# Tuning a nanobody against alkylmercury lyase, one mutation at a time

The target is alkylmercury lyase, or possibly one domain of it: MSFELRTTPGCPNSSPALELFHAALRAEGLDPGLVTVLELTSEAEAAALQFHGSPSFISDGRDLFPSAAGTGLSCRVYPTGSGLSGLPSLESLRTGVRGPGAAA

The starting binder is a nanobody of 118 residues: EVQLVESGGGLVQPGGSLTLSCAASGSVSSFLAMAWYRQAPGKKRELVAGIIRSGSTKYMDSVKGRFTISRDNAKNSVYLQMNSLRAEDTAVYYCAAFSRLGRLEEYWGQGTLVTVSS

This is the structural model for those sequences.
Amino acid sequence: MSFELRTTPGCPNSSPALELFHAALRAEGLDPGLVTVLELTSEAEAAALQFHGSPSFISDGRDLFPSAAGTGLSCRVYPTGSGLSGLPSLESLRTGVRGPGAAA
Amino acid sequence: EVQLVESGGGLVQPGGSLTLSCAASGSVSSFLAMAWYRQAPGKKRELVAGIIRSGSTKYMDSVKGRFTISRDNAKNSVYLQMNSLRAEDTAVYYCAAFSRLGRLEEYWGQGTLVTVSS
């Protein structure tokens, strides 16, 4: 089981996203050290890795929040109970790291 | 140090087939992705097909159903089977690999020319 936080240089959400990923993992009893940060710097990388914007939360090579948007190095938005945000809610991220077959 | 060696390019008639091969050398245990890109004269390099570590594949719309990317992890190789070739497929084809060695690293081959002409 591996987790990646994929970001772009200068994304203002990179640090808050990492903190959020760590918080979700701790809340689910998982080691926050399972997260690695991967910074993308080219459109070729974004296309090859199916990167839909910064930040993206990846578990075992899959985006935890699938998107129909095109790939690219842009900032990403997530729906939350309060509207669109640059980060997902903690609850939705916890659900993602838990997996489809856990406790739900 | 990773090196990528492409082979399989050449001249082919419309409707024909070619198989491109890309062998990786050096320290290759697990790339995040491997892909084929192409560049026609006067155009930007574009993704043709990619395969990520989990085995999931992606294709540009104009090649879906005609091209197939595959990977042989034991040989550290990726292949592009190109069928039903058209004149617009003429380009230099590049193999690329993407790995994480502290940061995301890109590796590119020198390219192999594919010419589709009568």

Residues are numbered sequentially along each chain, not by an antibody scheme. Structures and outcomes alike are computed: a prediction of the complex, not an assay, decides how each variant ranks.

The site centers on a target helix carrying Ala44, Glu45, Ala47, Ala48 and Leu49, with Ser42 in the preceding loop and Glu4, Leu38 and Leu40 on nearby strands. The nanobody meets it mainly through its CDR1 and CDR3 loops, helped by framework residues Tyr37, Leu47 and Trp108.

Each step makes one mutation in the incumbent, the best binder so far. A mutation is carried forward only if the variant ranks higher.

## Step 1: Leu32 to Asp

Leu32, in the binder's CDR1, only grazes the target's Glu4, Leu38 and Leu49. With Asp in its place, predicted affinity falls sharply. No reliable pose emerges, but a carboxylate is probably a poor match for two leucines and another acid.

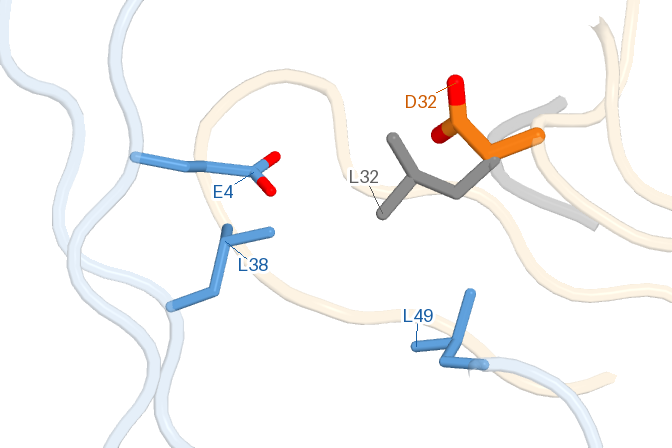
Leu32 to Asp, with the old side chain in gray, the new one in orange, and target residues Glu4, Leu38 and Leu49 in blue. Here and below, any dashes link polar atoms that lie close in one sampled model; the text follows the consensus of the predictions, so the two can differ.

## Step 2: Ser54 to Thr

Ser54, in CDR2, has no consistent contact with the target. The Thr variant ranks about the same, so Ser stays. Thr just reaches the target's Asp60 and Gly61, apparently too lightly for its extra methyl group to matter.

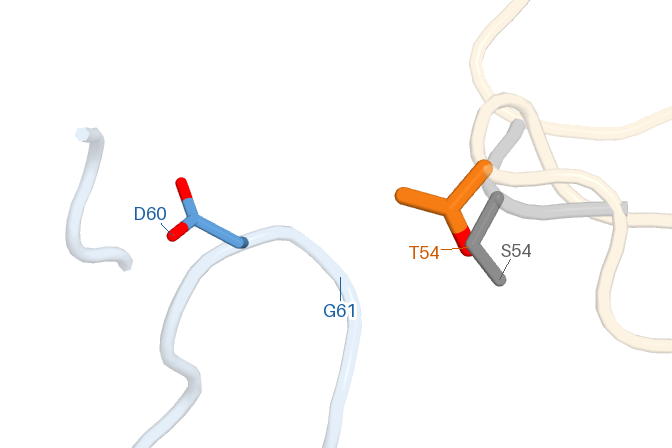
Ser54 to Thr, beside target residues Asp60 and Gly61.

## Step 3: Glu106 to Met

Glu106, in CDR3, hydrogen-bonds to the target's Ser42 and rests against its Glu45, despite their shared negative charge. The Met variant is predicted to bind far worse and cannot be placed with confidence. Met removes the like charge but also the carboxylate's hydrogen bond, which may be worth much more.

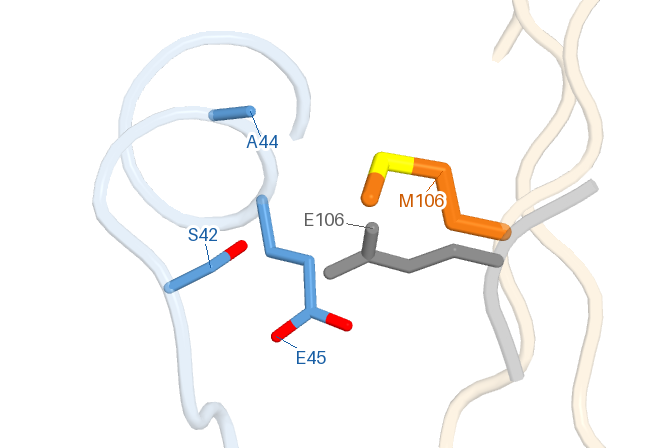
Glu106 to Met, with the target's Ser42, Ala44 and Glu45.

## Step 4: Arg100 to Tyr

Arg100, in CDR3, forms a salt bridge with target Glu4 and leans on target Leu38. Tyr leaves predicted affinity about level and is not kept. Its ring lies against the target's Thr36 and Leu38, while binder Lys58 picks up a contact with target Gln50. The new packing may offset the lost salt bridge.

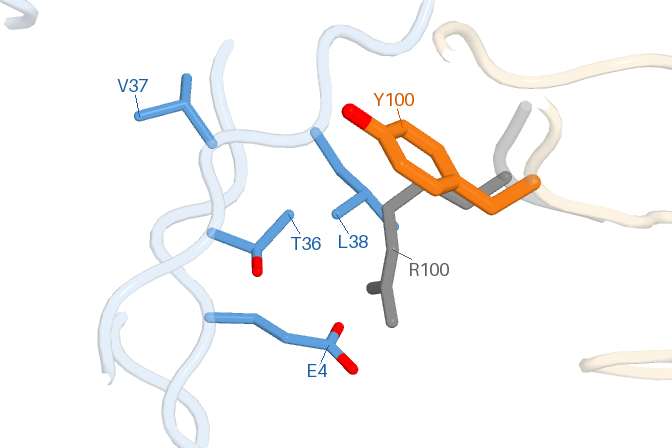
Arg100 to Tyr, near target residues Glu4, Thr36, Val37 and Leu38.

## Step 5: Ala35 to Leu

Ala35, at the end of CDR1, brushes the target's Ala48. Swapping in Leu ranks the design far lower, with no dependable pose. A light contact need not mean spare room, and the larger side chain probably crowds either the helix or the binder's own residues.

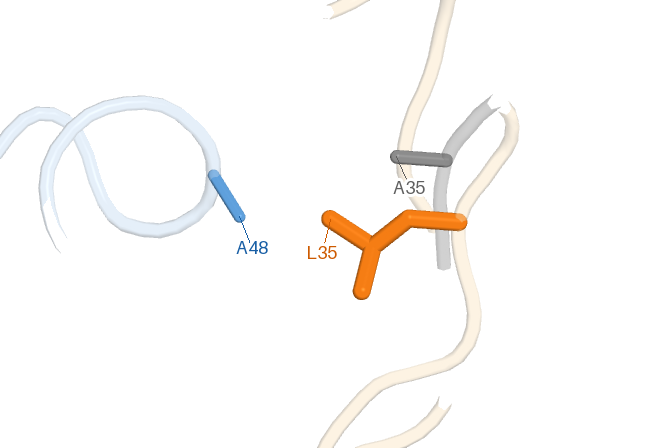
Ala35 to Leu, next to the target's Ala48.

## Step 6: Ser54 to Ile

CDR2's Ser54, still without a steady partner on the target, becomes Ile. Predicted affinity rises, and this variant is the new incumbent. Ile54 settles against Gly61 and Arg62 in a target loop. Larger and more hydrophobic than Ser or Thr, it plausibly covers surface that they leave exposed.

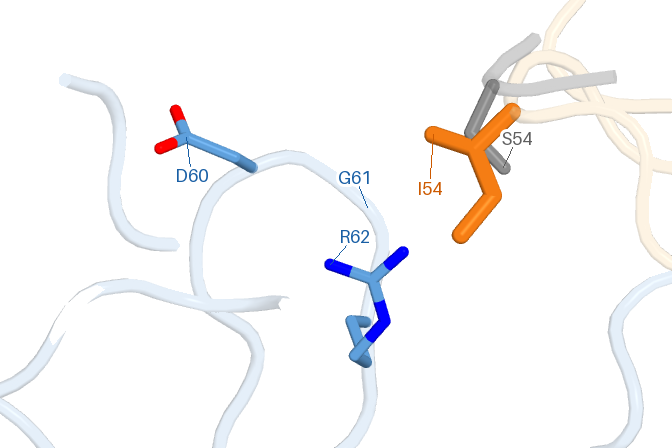
Ser54 to Ile, with target residues Asp60, Gly61 and Arg62.

## Step 7: Arg100 to Thr

In this incumbent, Arg100 hydrogen-bonds to the target's Thr36 and lies against its Leu38. Changing it to Thr makes little difference to the ranking, and Arg remains. Thr only skims Leu38, which suggests that the contacts at this position contribute little overall.

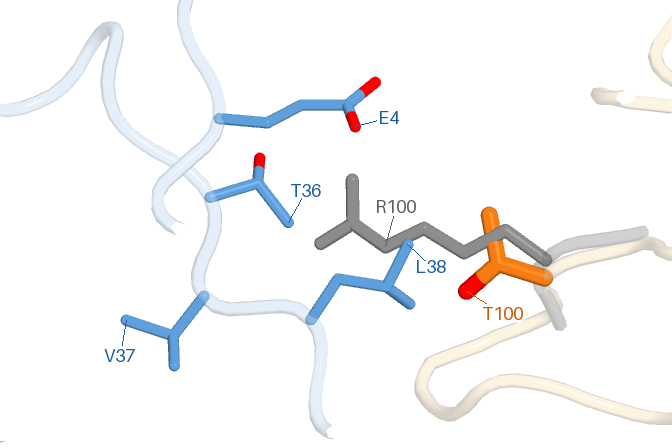
Arg100 to Thr, alongside the target's Glu4, Thr36, Val37 and Leu38.

## Step 8: Ala33 to Phe

Ala33, in CDR1, sits against Ala48 of the target helix. With Phe here, the design is predicted to bind much worse, and its placement becomes uncertain. Two facing alanines let the backbones come close, likely leaving no space for a ring.

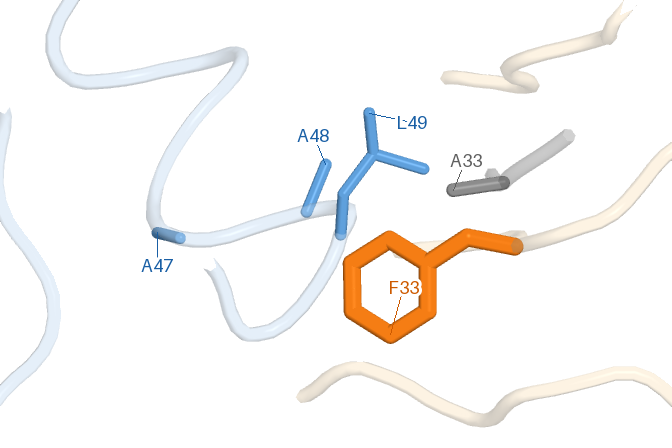
Ala33 to Phe, with target residues Ala47, Ala48 and Leu49.

## Step 9: Phe98 to Lys

Phe98, in CDR3, covers the target's Ala44, Glu45 and Ala48. Predicted affinity falls steeply with Lys, and no trustworthy complex results. Lys could in principle pair with Glu45, but a flexible, charged chain seems a poor substitute for a flat nonpolar ring over the alanines.

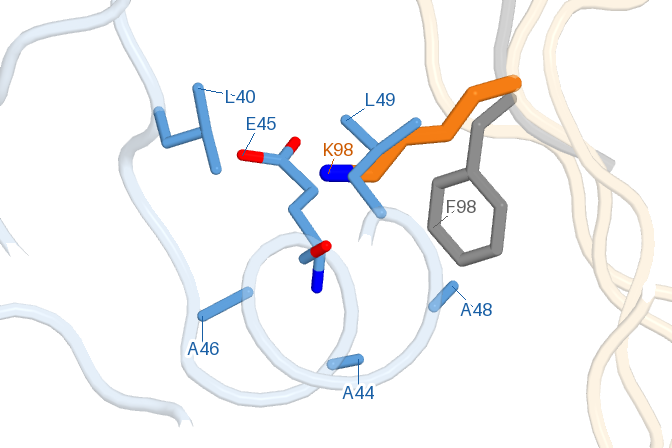
Phe98 to Lys, laid onto the earlier design's pose, with target residues including Ala44, Glu45 and Ala48.

## Step 10: Leu32 to Lys

The binder's Leu32 now rests on the target's Leu49. The Lys variant ranks far lower and has no well-defined pose. Since Asp fares similarly, the likely problem is trading a hydrophobic side chain for a charged one, whatever the sign.

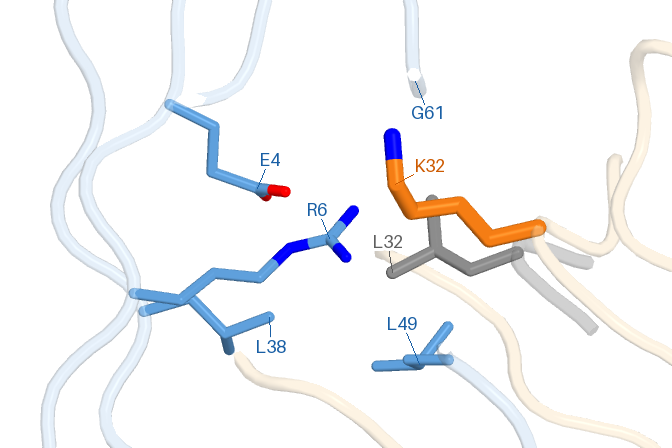
Leu32 to Lys, among the target's Glu4, Arg6, Leu38, Leu49 and Gly61.

## Step 11: Glu106 to Arg

This mutation reverses the charge of Glu106, which hydrogen-bonds to target Ser42 and touches target Glu45. The variant is predicted to bind far worse, with no reliable pose. Any attraction to Glu45 seemingly cannot make up for Arg's bulk and its inability to accept a hydrogen bond from Ser42.

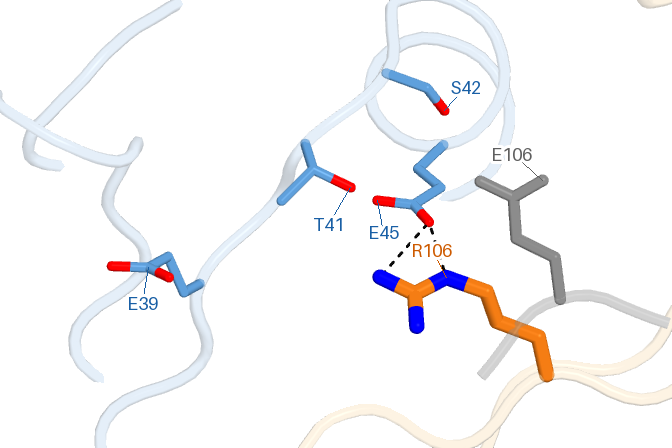
Glu106 to Arg, near target residues Glu39, Thr41, Ser42 and Glu45.

## Step 12: Ala33 to Trp

Ala33, in contact with the target's Ala48, becomes Trp. Predicted affinity falls a long way, and the binder's position is left unresolved. As with Phe, the simplest reading is that a large ring does not fit so near the helix.

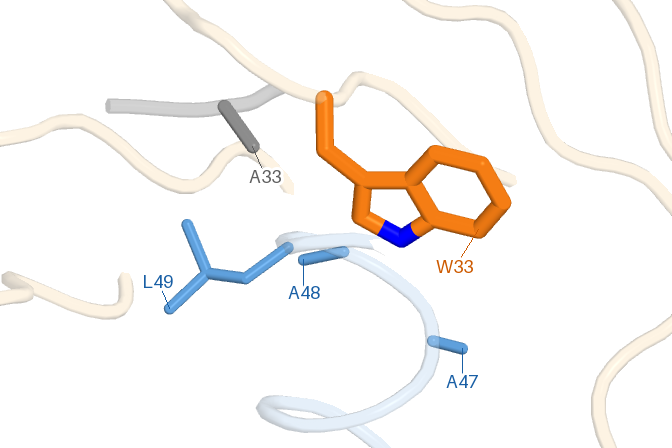
Ala33 to Trp, beside the target's Ala47, Ala48 and Leu49.

## Step 13: Glu105 to Arg

Glu105, in CDR3, makes no lasting contact with the target. The Arg variant ranks higher and takes over as incumbent. Arg105 has no steady partner either, but over in CDR2, Ile52 now meets target Leu49 and Ser56 hydrogen-bonds to target Gln50. A more positive binder may suit the acidic residues around this site, though no direct contact explains the gain.

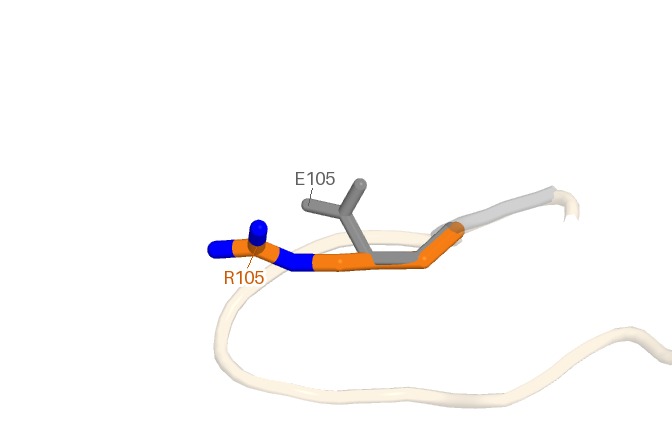
Glu105 to Arg, with no target residue close enough to draw.

## Step 14: Phe98 to Tyr

Tyr adds a hydroxyl to Phe98, the ring lying across the target's Ala44, Glu45 and Ala48. The design ranks far lower. Of those partners, Tyr keeps only Ala48. Binder Ala33 shifts from target Ala48 to Leu49, and binder Glu106 loses its hold on target Ser42 and Glu45. Making room for the hydroxyl appears to disturb the neighboring contacts.

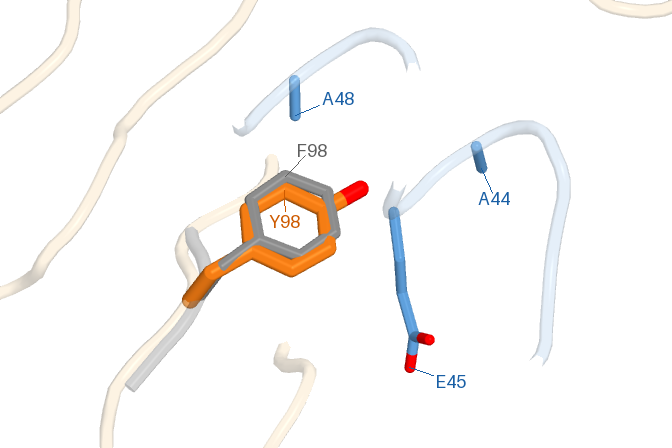
Phe98 to Tyr, with target residues Ala44, Glu45 and Ala48.

## Step 15: Ser99 to Ala

Ser99 lies in CDR3 and has no regular contact with the target. With Ala, the design is predicted to bind better, and the mutation is kept. Ala99 gains no steady contact, so the cause is unclear. It might favor a loop shape that positions the binder's adjacent Phe98.

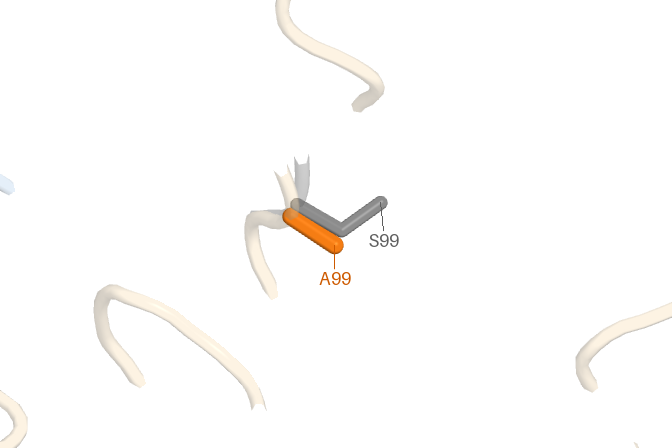
Ser99 to Ala, with no target residue near enough to show.

## Step 16: Phe31 to Ile

Phe31, in CDR1, does not consistently touch the target. Predicted affinity rises with Ile, which joins the incumbent. Ile31 does not engage the target either, and the contacts offer no explanation. An indirect effect on the binder's Leu32 and Ala33 is one possibility.

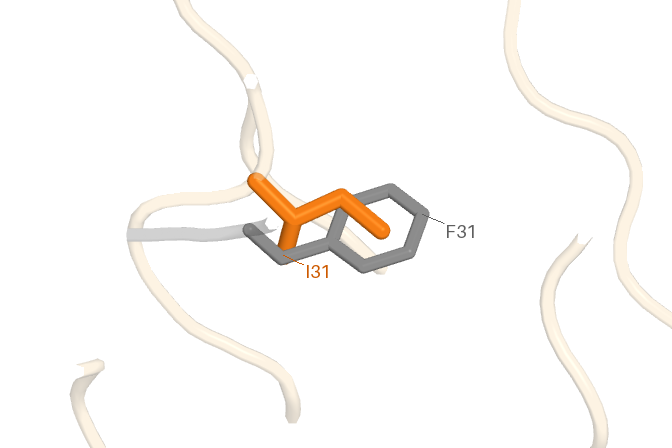
Phe31 to Ile, with the target too distant to appear.

## Step 17: Leu32 to Asn

Leu32, still against the target's Leu49, becomes Asn, which is similar in size, polar and uncharged. The variant is predicted to bind much worse and yields no convincing pose. Taken with Asp and Lys, this points to a need for hydrophobic character, whether for touching the target or for supporting CDR1.

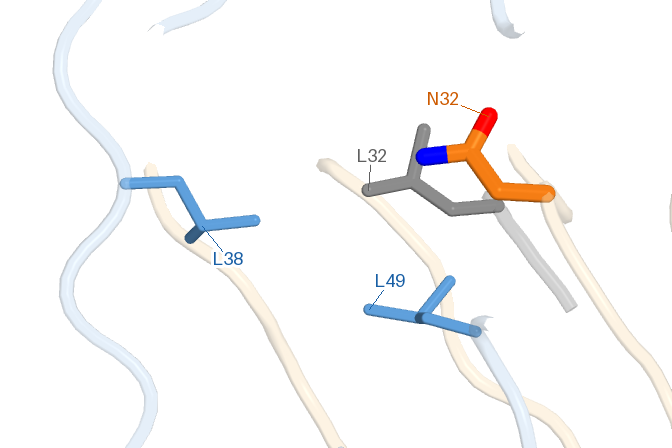
Leu32 to Asn, next to the target's Leu38 and Leu49.

## Step 18: Glu106 to Arg

This mutation returns on an incumbent that has since gained Arg105, Ala99 and Ile31, and whose Glu106 still engages the target's Ser42 and Glu45. Predicted affinity again falls sharply.

This time there is a pose to inspect, and Arg106 merely brushes target Ala44, without pairing with Glu45. Binder Tyr37 loses its packing and backbone hydrogen bond with that alanine, and binder Leu32 leaves target Leu49. New contacts from binder Lys58 to target Gln50 and from binder Phe98 to target Leu49 do not compensate. Glu106 seems to help hold the wider interface in position.

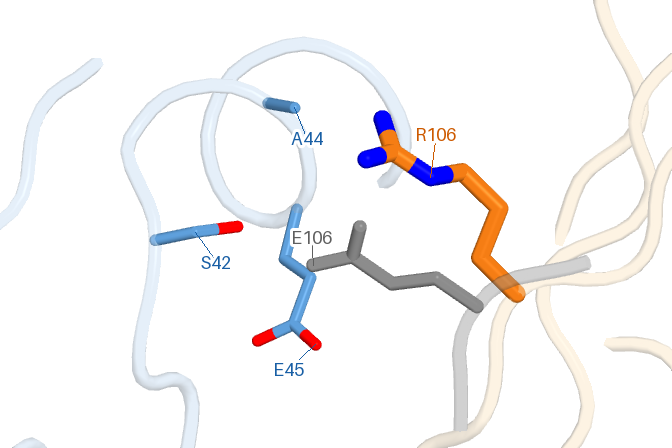
Glu106 to Arg, with target residues Ser42, Ala44 and Glu45.

## Step 19: Phe98 to Ile

Ile replaces the ring of Phe98, which spans the target's Ala44, Glu45 and Ala48, with a branched nonpolar chain. This variant ranks far lower and cannot be reliably placed. Hydrophobicity alone is apparently not enough without Phe's reach and flat shape.

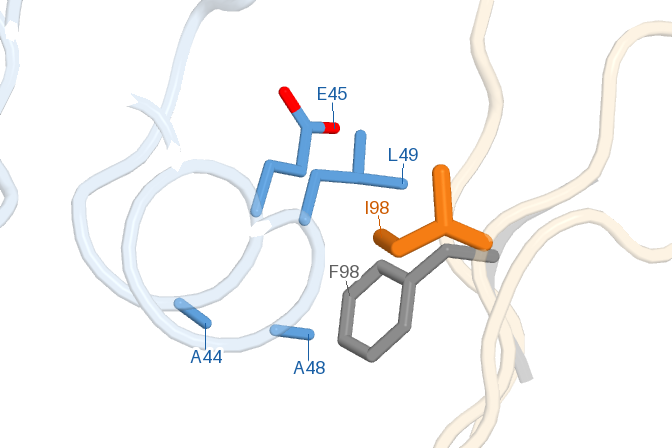
Phe98 to Ile, laid onto the earlier design's pose, with the target's Ala44, Glu45, Ala48 and Leu49.

## The design after these steps

The best design overall carries Phe31 to Ile, Ser54 to Ile, Ser99 to Ala and Glu105 to Arg. It ranks far higher than the start, and its interface is predicted with confidence.

Its sequence is: EVQLVESGGGLVQPGGSLTLSCAASGSVSSILAMAWYRQAPGKKRELVAGIIRIGSTKYMDSVKGRFTISRDNAKNSVYLQMNSLRAEDTAVYYCAAFARLGRLREYWGQGTLVTVSS

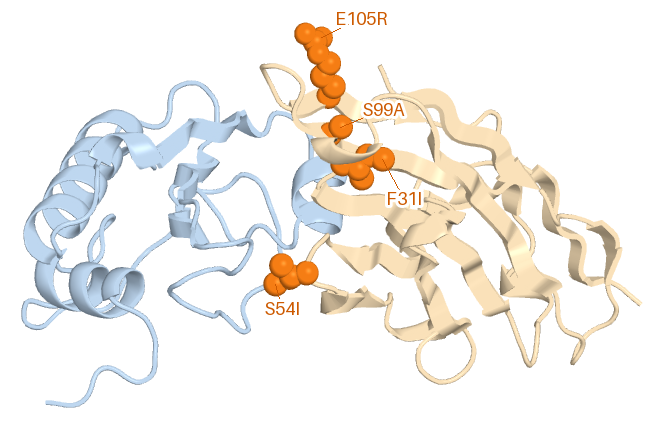
The whole final complex, with the target in pale blue, the binder in pale orange and the side chains that differ from the start as orange spheres.

## What this target wants from a binder

The predictions favor a close, mostly nonpolar fit over the target helix. On the binder, that means a hydrophobic Leu at 32, small alanines at 33 and 35, and a plain Phe ring at 98. They also favor Glu106, which hydrogen-bonds to target Ser42, despite the like charge nearby. The binder's Tyr37, Leu47, Leu104 and Trp108 complete the helix contacts, and its Ile52 and Ser56 reach target Leu49 and Gln50, though none of these binder positions is varied here.

Around that core there is more freedom. Binder position 100 accepts Arg, Tyr or Thr about equally, while 54 does best with the hydrophobic Ile against target Gly61 and Arg62. Ile31, Ala99 and Arg105 each raise predicted affinity without steady target contact, so the neighbors of contact residues deserve attention too.

The changes to avoid, by these predictions, are polar or charged residues at 32, bulk at 33 or 35, Lys, Ile or even Tyr at 98, and giving up Glu106 to relieve an apparent charge clash.